# A nanobody against Gene 1 protein of Mycobacterium phage L5

Target, Gene 1 protein: MHGTRSSAHWSTQPGKFDVLNLRMTFESSSAYEIPDLRPTDFVPAYLAAWNMPRHRDYAAKNGGALHFFLDDYRFETAWSSPERLLDRVKQVGAALTPDFSLWTNMPKAAQLWNVYRSRWCGAYWQSEGIEVIPTACWATPDTFDFCFDGIPMGSTVAISSMGIRSSKVDQELFRYGLRELIDRTQPQLLLAYGQLRHCDDMDLPEVREYPTYWDRRRKWVTADGRPGK

Starting nanobody, numbered sequentially along the chain: QVQLVESGGGMVQPGGSLRLSCAASGFTVKKQIMSWVRRAPGKGPEWVSTIFPSDGFTYYADSVKGRFTISRDNAKNTLYLQMNSLKPEDTALYYCARRVLGSTSPGGYDYWGQGTQVTVSS

In silico complex, binder last:
């Protein structure tokens, strides 16, 4: 276990609830003490949503990993109840870090906190022997000061294409952050949730695309059978 | 409480110039992505220009590139749109709006002003 823990100290703290998860902290090279993750070369065969039991069962049997490309409230328990939910993560054996949102209208303190929580969950899972793939998130360019902290050099890294939507501004912000991610962390492989559109002209590392929830729904609408129904 | 108040609209002849202002309260303009969006009569909203907080990068719709300049005055917490070489097709109600983006979700606008009318006609 890479974290620091003292059960005697925490048992005497007021309030009894460790809402900041201070019973465990992890090594960091970040100026903000955001936990460092160990690199991975793992390539999941399948991404299972955190909240979908049948998908998790399939991933566990087929070399998959958990993903968190969901509304934040659906995976808050990964942070708020980390020990209680650990068995869910161990069942699959591999996970992306949770992508706690970095909206451009959020105060910087909240953005920093969400990056910290994402890396903390990853570091905790690594300390329990789970294979962990960092998920990279960013907002405006001023978040580049911290938003990639804890992502190791040369690792498999996950991103979502959901932020590269219709407007030229959205596409340019996404491309800028992706370029910065590549320059800073030099991923050996990018895992993309969805299709990585509007990036064909970029000098990218190897990319592996995974279908989104909406990609799967389109197949149902076009008369494809449901997976695992 | 977030408020955006546009001003500076009016009537001008083709080839003329106007400067629109957007006074912001309840947040710091320098720290946010800010946009101008316009709505011409009988048409839907059209994005015009955006300015980013950190590096101050600016982006423009093709239809206004080279003619319009977005800027901000951080001391006054105010966004500007300098419009030069105005054309009749620039006639619209102009709004300033705060753009909200994230790398994992589609973007949107969370606050809008009331708009200021620009009319370009001879």
């Amino acid at each position: 276990m890479h974290g620091t823990r003292s059960s005697a100290h925490w048992s005497t703290q007021p309030g009894k609830f460790d809402v900041l998860n201070l019973r465990m902290t992890f090594e960091s090279s970040s100026a903000y003490e955001i936990p460092d993750l160990r690199p991975t070369d793992f390539v999941p065969a399948y991404l299972a949503a955190w909240n979908m039991p049948r998908h998790r069962d399939y991933a566990a049997k087929n070399g998959g990993a958990l993903h968190f490309f969901l509304d934040d409230y659906r995976f808050e328990t990964a942070w708020s109840s980390p020990e209680r939910l650990l068995d869910r993560v161990k069942q699959v054996g591999a996970a992306l870090t949770p992508d706690f949102s970095l909206w451009t209208n959020m105060p910087k303190a909240a953005q920093l906190w969400n990056v910290y929580r994402s890396r903390w969950c990853g570091a905790y899972w690594q300390s329990e022997g789970i294979e962990v793939i960092p998920t990279a998130c960013w907002a405006t360019p001023d978040t580049f000061d911290f938003c990639f902290d804890g992502i190791p050099m040369g690792s498999t890294v996950a991103i979502s294409s959901m932020g590269i939507r219709s407007s030229k501004v959205d596409q340019e912000l996404f491309r800028y952050g992706l370029r910065e991610l590549i320059d800073r962390t030099q991923p050996q492989l990018l895992l993309a949730y969805g299709q990585l559109r509007h990036c064909d002209d970029m000098d990218l590392p190897e990319v592996r695309e995974y279908p989104t929830y909406w990609d799967r729904r389109r197949k149902w609408v076009t008369a494809d059978g449901r997976p695992g129904k | 409480q977030v408020q955006l108040v546009e001003s500076g609209g009016g009537m001008v002849q083709p080839g003329g110039s106007l400067r629109l202002s957007c006074a912001a309260s309840g947040f710091t303009v320098k720290k946010q992505i800010m946009s101008w969006v316009r709505r011409a009569p009988g048409k839907g909203p059209e994005w015009v220009s955006t300015i980013f907080p950190s590096d101050g990068f600016t982006y423009y719709a093709d239809s206004v590139k080279g003619r319009f300049t977005i800027s901000r005055d951080n001391a006054k917490n105010t966004l500007y749109l300098q419009m030069n070489s105005l054309k009749p097709e620039d006639t619209a109600l102009y709004y300033c709006a705060r753009r909200v983006l994230g790398s994992t979700s589609p973007g949107g606008y969370d606050y809008w002003g009331q708009g200021t009318q620009v009319t370009v006609s001879s």

Nothing here is measured experimentally; structures and binding effects alike are computational predictions.

## CDR3 and its neighboring loops

The binder bearing S103H is predicted to stick to the target less well than the starting design, our template. In CDR3, S103 forms backbone-to-backbone hydrogen bonds with target W138 and G163. Histidine loses both and bonds to the backbone of target A136 and S160 instead. The larger ring probably disturbs a close fit between the main chains.

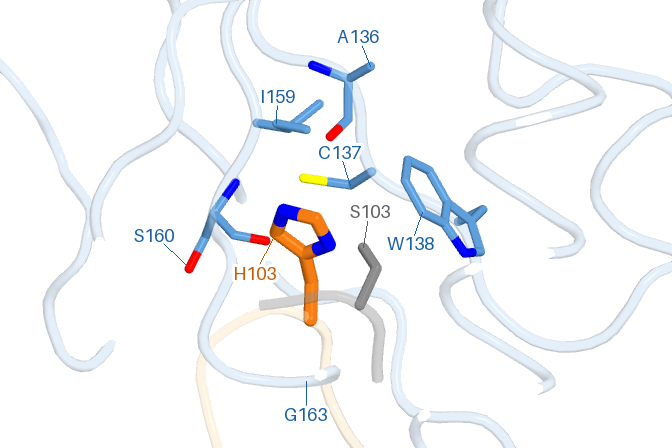
S103H near target A136, W138, S160 and G163, with the old side chain gray, the new one orange and target residues blue. The close-ups each come from a single predicted structure, whose polar contacts are dashed; the text goes by what most predictions agree on, which may be fewer bonds.

The predicted effect of V100D on binding is detrimental. This CDR3 valine rests against target W103 and N105, whereas aspartate only grazes target R179, with the binder in a different pose. A charged group is plausibly a poor replacement for a nonpolar one beside tryptophan.

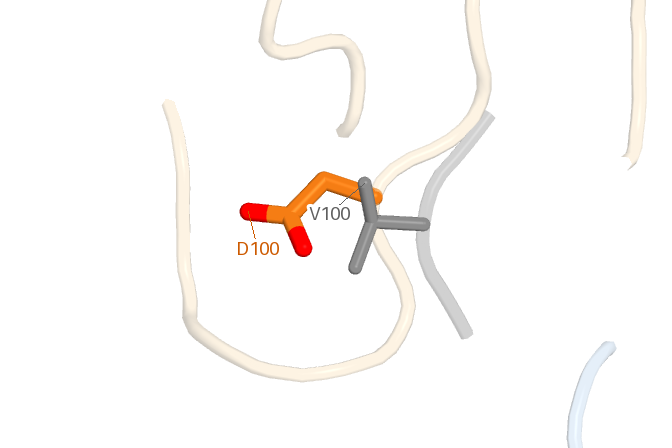
V100D, with the old binder laid onto the new pose and no target residue close enough to draw.

Computed against the template, R99Y+G102S+P106G comes out flat for binding and is not kept. Within CDR3, Y99 replaces arginine's salt bridge to target D170 with a hydrogen bond, still bonds to target S167, and leans on target V169. Binder S102 settles against target W103, while G106 gives up proline's contact with target R165. Gains and losses may cancel.

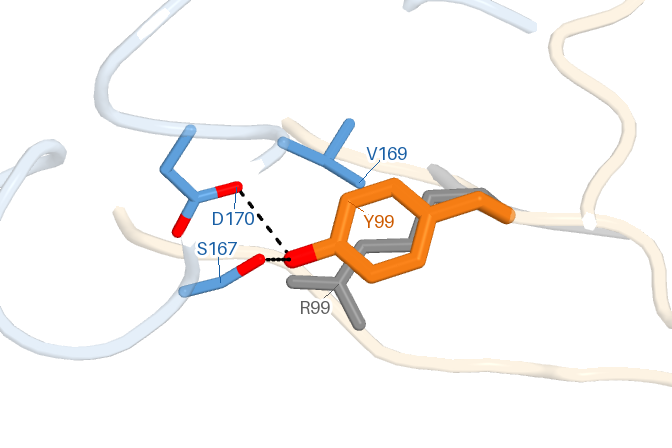
R99Y beside target S167, V169 and D170.

The binder bearing V100L+G102S+S103E is predicted to hold the target far less well than the template. It cannot be placed reliably, so there are no new contacts to explain the result. Glutamate may fit poorly where binder S103 meets the target backbone, but the three substitutions are not separated.

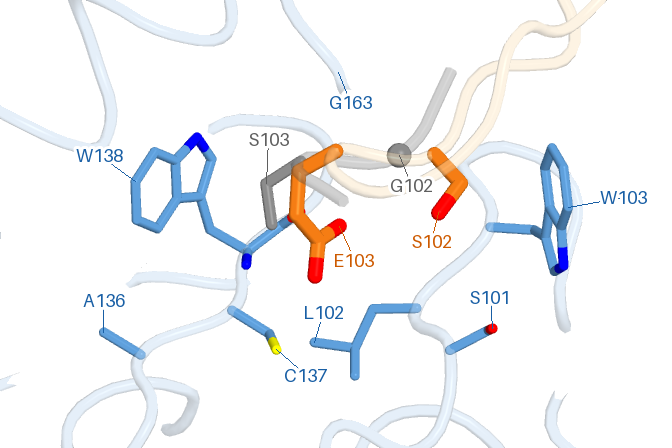
S103E and G102S among target L102, W103, W138 and G163.

The modelled effect of G107R is unfavorable. This CDR3 glycine lies at the edge of target D170. Arginine reaches target W103, while binder V100 and S105 both lose their contacts with that tryptophan, suggesting that the long side chain displaces useful packing.

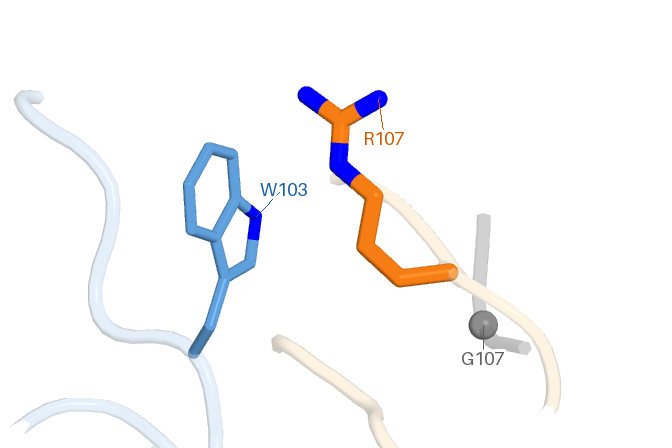
G107R beside target W103, with the old binder laid onto the new pose.

Compared with the template, P53Y+D55L+G102M leaves computed binding about the same and is set aside. In CDR2, Y53 retains proline's contact with target T140 and adds target D142, but L55 cannot make aspartate's hydrogen bond to target Y176. In CDR3, M102 lies along target S101, L102 and W103, where glycine made only glancing contact. Covering more surface brings no net benefit in this combination.

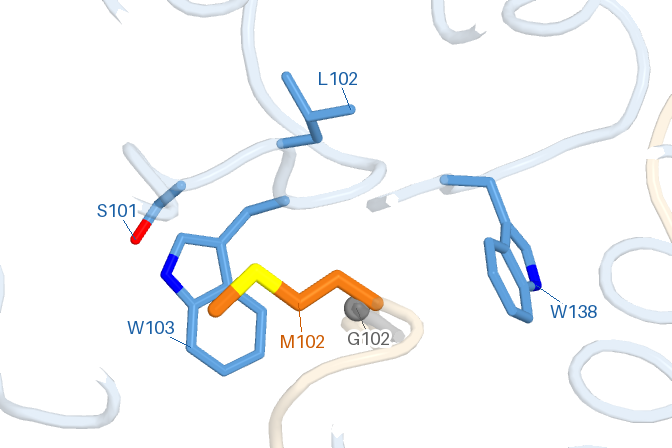
G102M with target S101, L102, W103 and W138.

The variant carrying Q32A+R99T+T104N is expected to bind more weakly than the template. Short, neutral T99 loses arginine's salt bridge to target D170 and its hydrogen bond to target S167. In CDR1, A32 gives up only faint contacts. Binder N104 trades contact with target S160 for hydrogen bonds to target D99. The losses at binder position 99 may outweigh those new bonds.

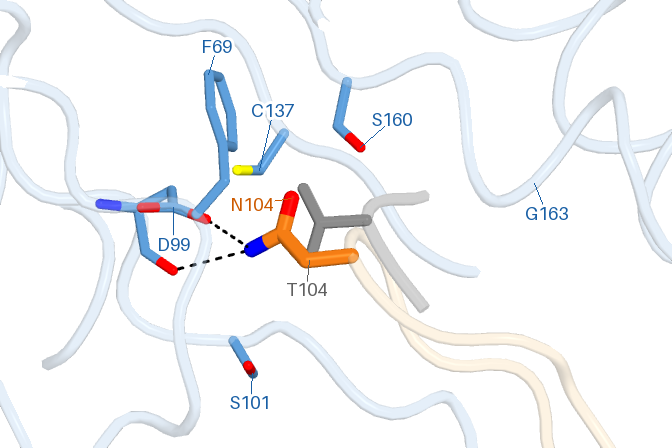
Binder T104N near target D99, C137 and S160.

## Binder position 101 and the target helix

The predicted effect of L101Y is favorable, and this variant becomes the template. In CDR3, leucine sits against D170 and L173 of a target helix, while its backbone bonds to target T104. Tyrosine preserves these interactions, extends to target A139 and G163, and hydrogen-bonds to the backbone of target F174. A ring tipped with a hydroxyl seems to suit a site offering both packing surface and a polar partner.

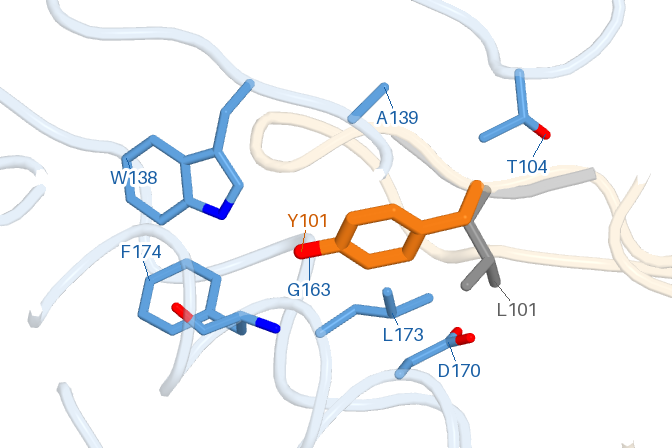
L101Y among target T104, A139, G163, D170, L173 and F174.

Computed against this new template, Y101M is negative for binding. Methionine keeps the backbone bonds to target T104 and touches target V169, D170 and L173, but loses the contacts with target A139 and G163 and the bond to F174. Like leucine, it offers nonpolar bulk without a ring or hydroxyl, which may be why both fall short.

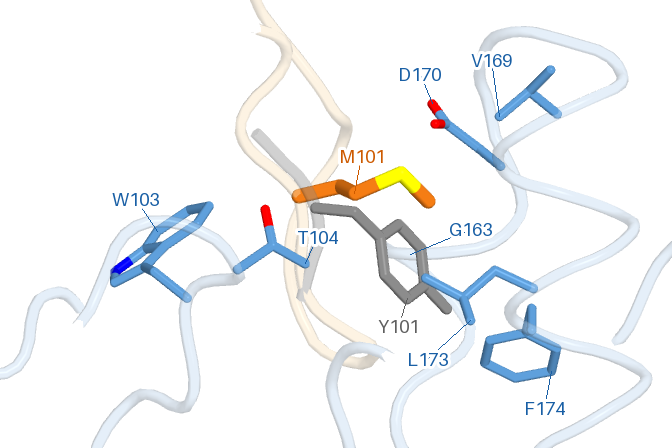
Y101M near target V169, D170, L173 and F174.

The binder bearing Y101K is predicted to stick less well than the template. Lysine also retains the bonds to target T104, and it adds one to the backbone of target G163, but it misses target A139 and F174. Although it lies against target D170, no salt bridge appears. A flexible, charged chain apparently cannot stand in for tyrosine.

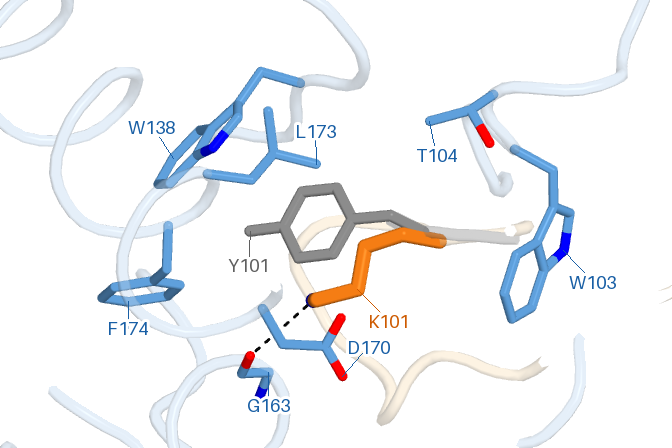
Y101K near target G163, D170, L173 and F174.

## The loops around binder position 101

The computed effect of R99Y+T104S+P106R is neutral, so the template stays. Binder Y99 again exchanges the salt bridge to target D170 for a hydrogen bond and meets target V169. Binder S104 loosens threonine's contacts with target C137 and S160. Binder R106 keeps proline's contact with target M162 but brings a positive charge close to target R165, a repulsion that could offset gains elsewhere.

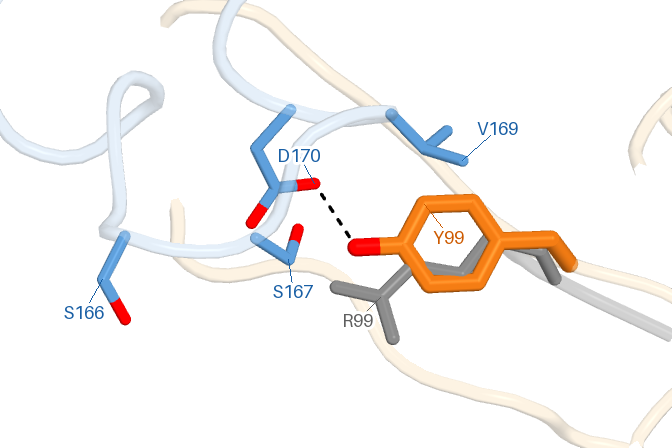
R99Y with target S166, S167, V169 and D170.

Set against the template, F52I+T104S+P106G is positive for predicted binding, and all three substitutions are carried forward. In CDR2, F52 contacts target V169 and L173, whereas I52 contacts target P141 and L173. In CDR3, S104 and G106 only brush the region of target C137, S160 and M162, where their predecessors sat more firmly. Meanwhile, binder F57 gains contact with target Y176, and Y101 gains a bond to the backbone of target G163. Smaller side chains may let their neighbors settle, though no single substitution can take the credit.

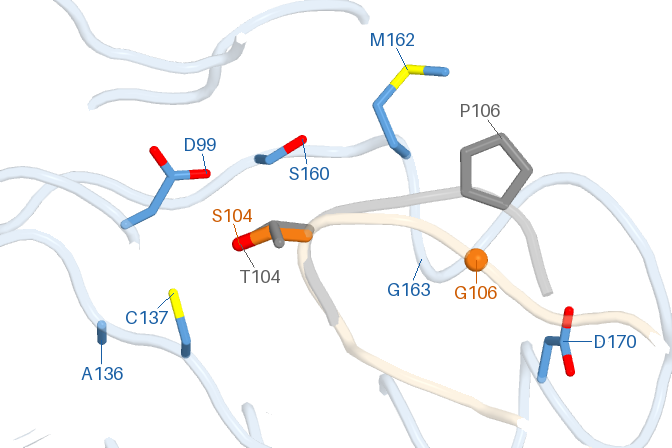
Binder T104S and P106G near target C137, S160, M162 and G163.

The binder carrying K31N+I33Y+S103H is expected to bind far less well than this template. In CDR1, position 31 stays peripheral, while Y33 keeps isoleucine's contacts with target T104 and T140, reaches target L173 and bonds to the backbone of target A139. However, binder I52 loses target P141 and L173, and Y101 loses target A139, which suggests crowding. Binder H103 again forfeits the backbone bonds to target W138 and G163. Since S103H is unfavorable alone, it probably contributes here.

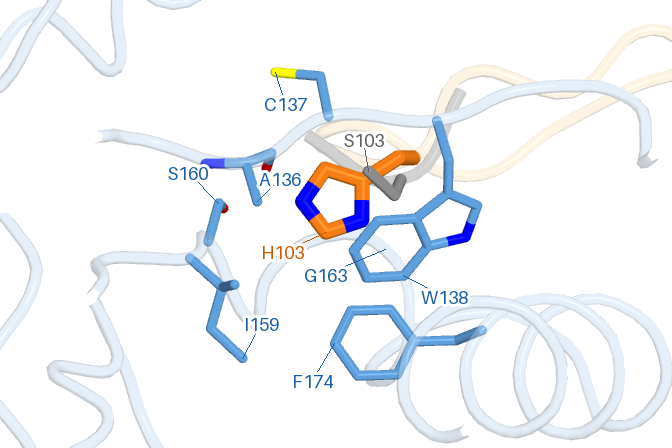
S103H among target A136, C137, W138, G163 and F174.

The predicted effect of R99Y+G102S+S105G is slightly favorable, and the variant becomes the template. Binder Y99 gives up the salt bridge but hydrogen-bonds to target S167 and D170 and rests on target V169. Binder S102 gains contact with target W103 as G105 largely releases it. R99Y+G102S also appears in an earlier, neutral variant, so the small gain may depend on S105G or on the changed surroundings.

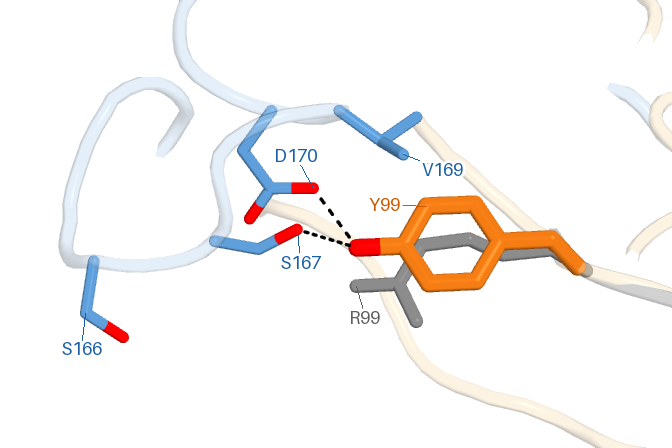
R99Y alongside target S166, S167, V169 and D170.

Computed against that template, V100D+Y101L+S102G is strongly negative for binding. In the template, V100 and S102 both touch target W103, and Y101 spans from target T104 to the helix. The variant has no dependable placement, so its contacts cannot be compared. The single substitutions suggest a reason, however: aspartate ranks below valine at binder position 100, and leucine below tyrosine at 101.

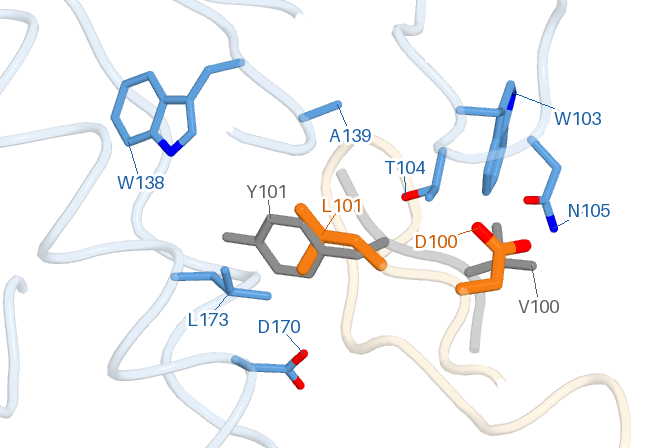
Y101L and V100D with target W103, T104, N105, D170 and L173.

## The whole interface

The best design carries F52I+R99Y+L101Y+G102S+T104S+S105G+P106G. It is predicted to bind far better than the start, and its interface is modelled with confidence.

Final nanobody: QVQLVESGGGMVQPGGSLRLSCAASGFTVKKQIMSWVRRAPGKGPEWVSTIIPSDGFTYYADSVKGRFTISRDNAKNTLYLQMNSLKPEDTALYYCARYVYSSSGGGGYDYWGQGTQVTVSS

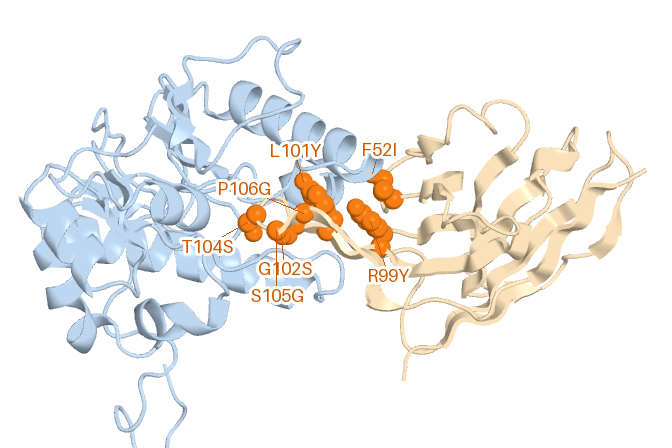
The whole final complex, with the target pale blue, the binder pale orange and side chains that differ from the start as orange spheres.

The predictions favor an interface built around three CDR3 positions. At 101 they prefer tyrosine, which combines packing with hydrogen bonds to the target backbone, over leucine, methionine or lysine. At 103 they favor a small serine, whose backbone pairs with target W138 and G163. At 100 they favor nonpolar valine beside target W103.

Around this core, binder position 99 accepts arginine or tyrosine, both able to reach target S167 and D170. Small residues at binder positions 102 and 104 to 106, and isoleucine at 52, are favored in combination but untested singly. Binder I33, W47, I52 and F57 supply nonpolar packing around target T140, P141 and the helix bearing V169, L173 and Y176.

The predictions argue against aspartate at binder position 100, histidine and possibly other large side chains at 103, and arginine in place of G107. Added bulk is disfavored where it costs the backbone pairing or the existing packing around target W103.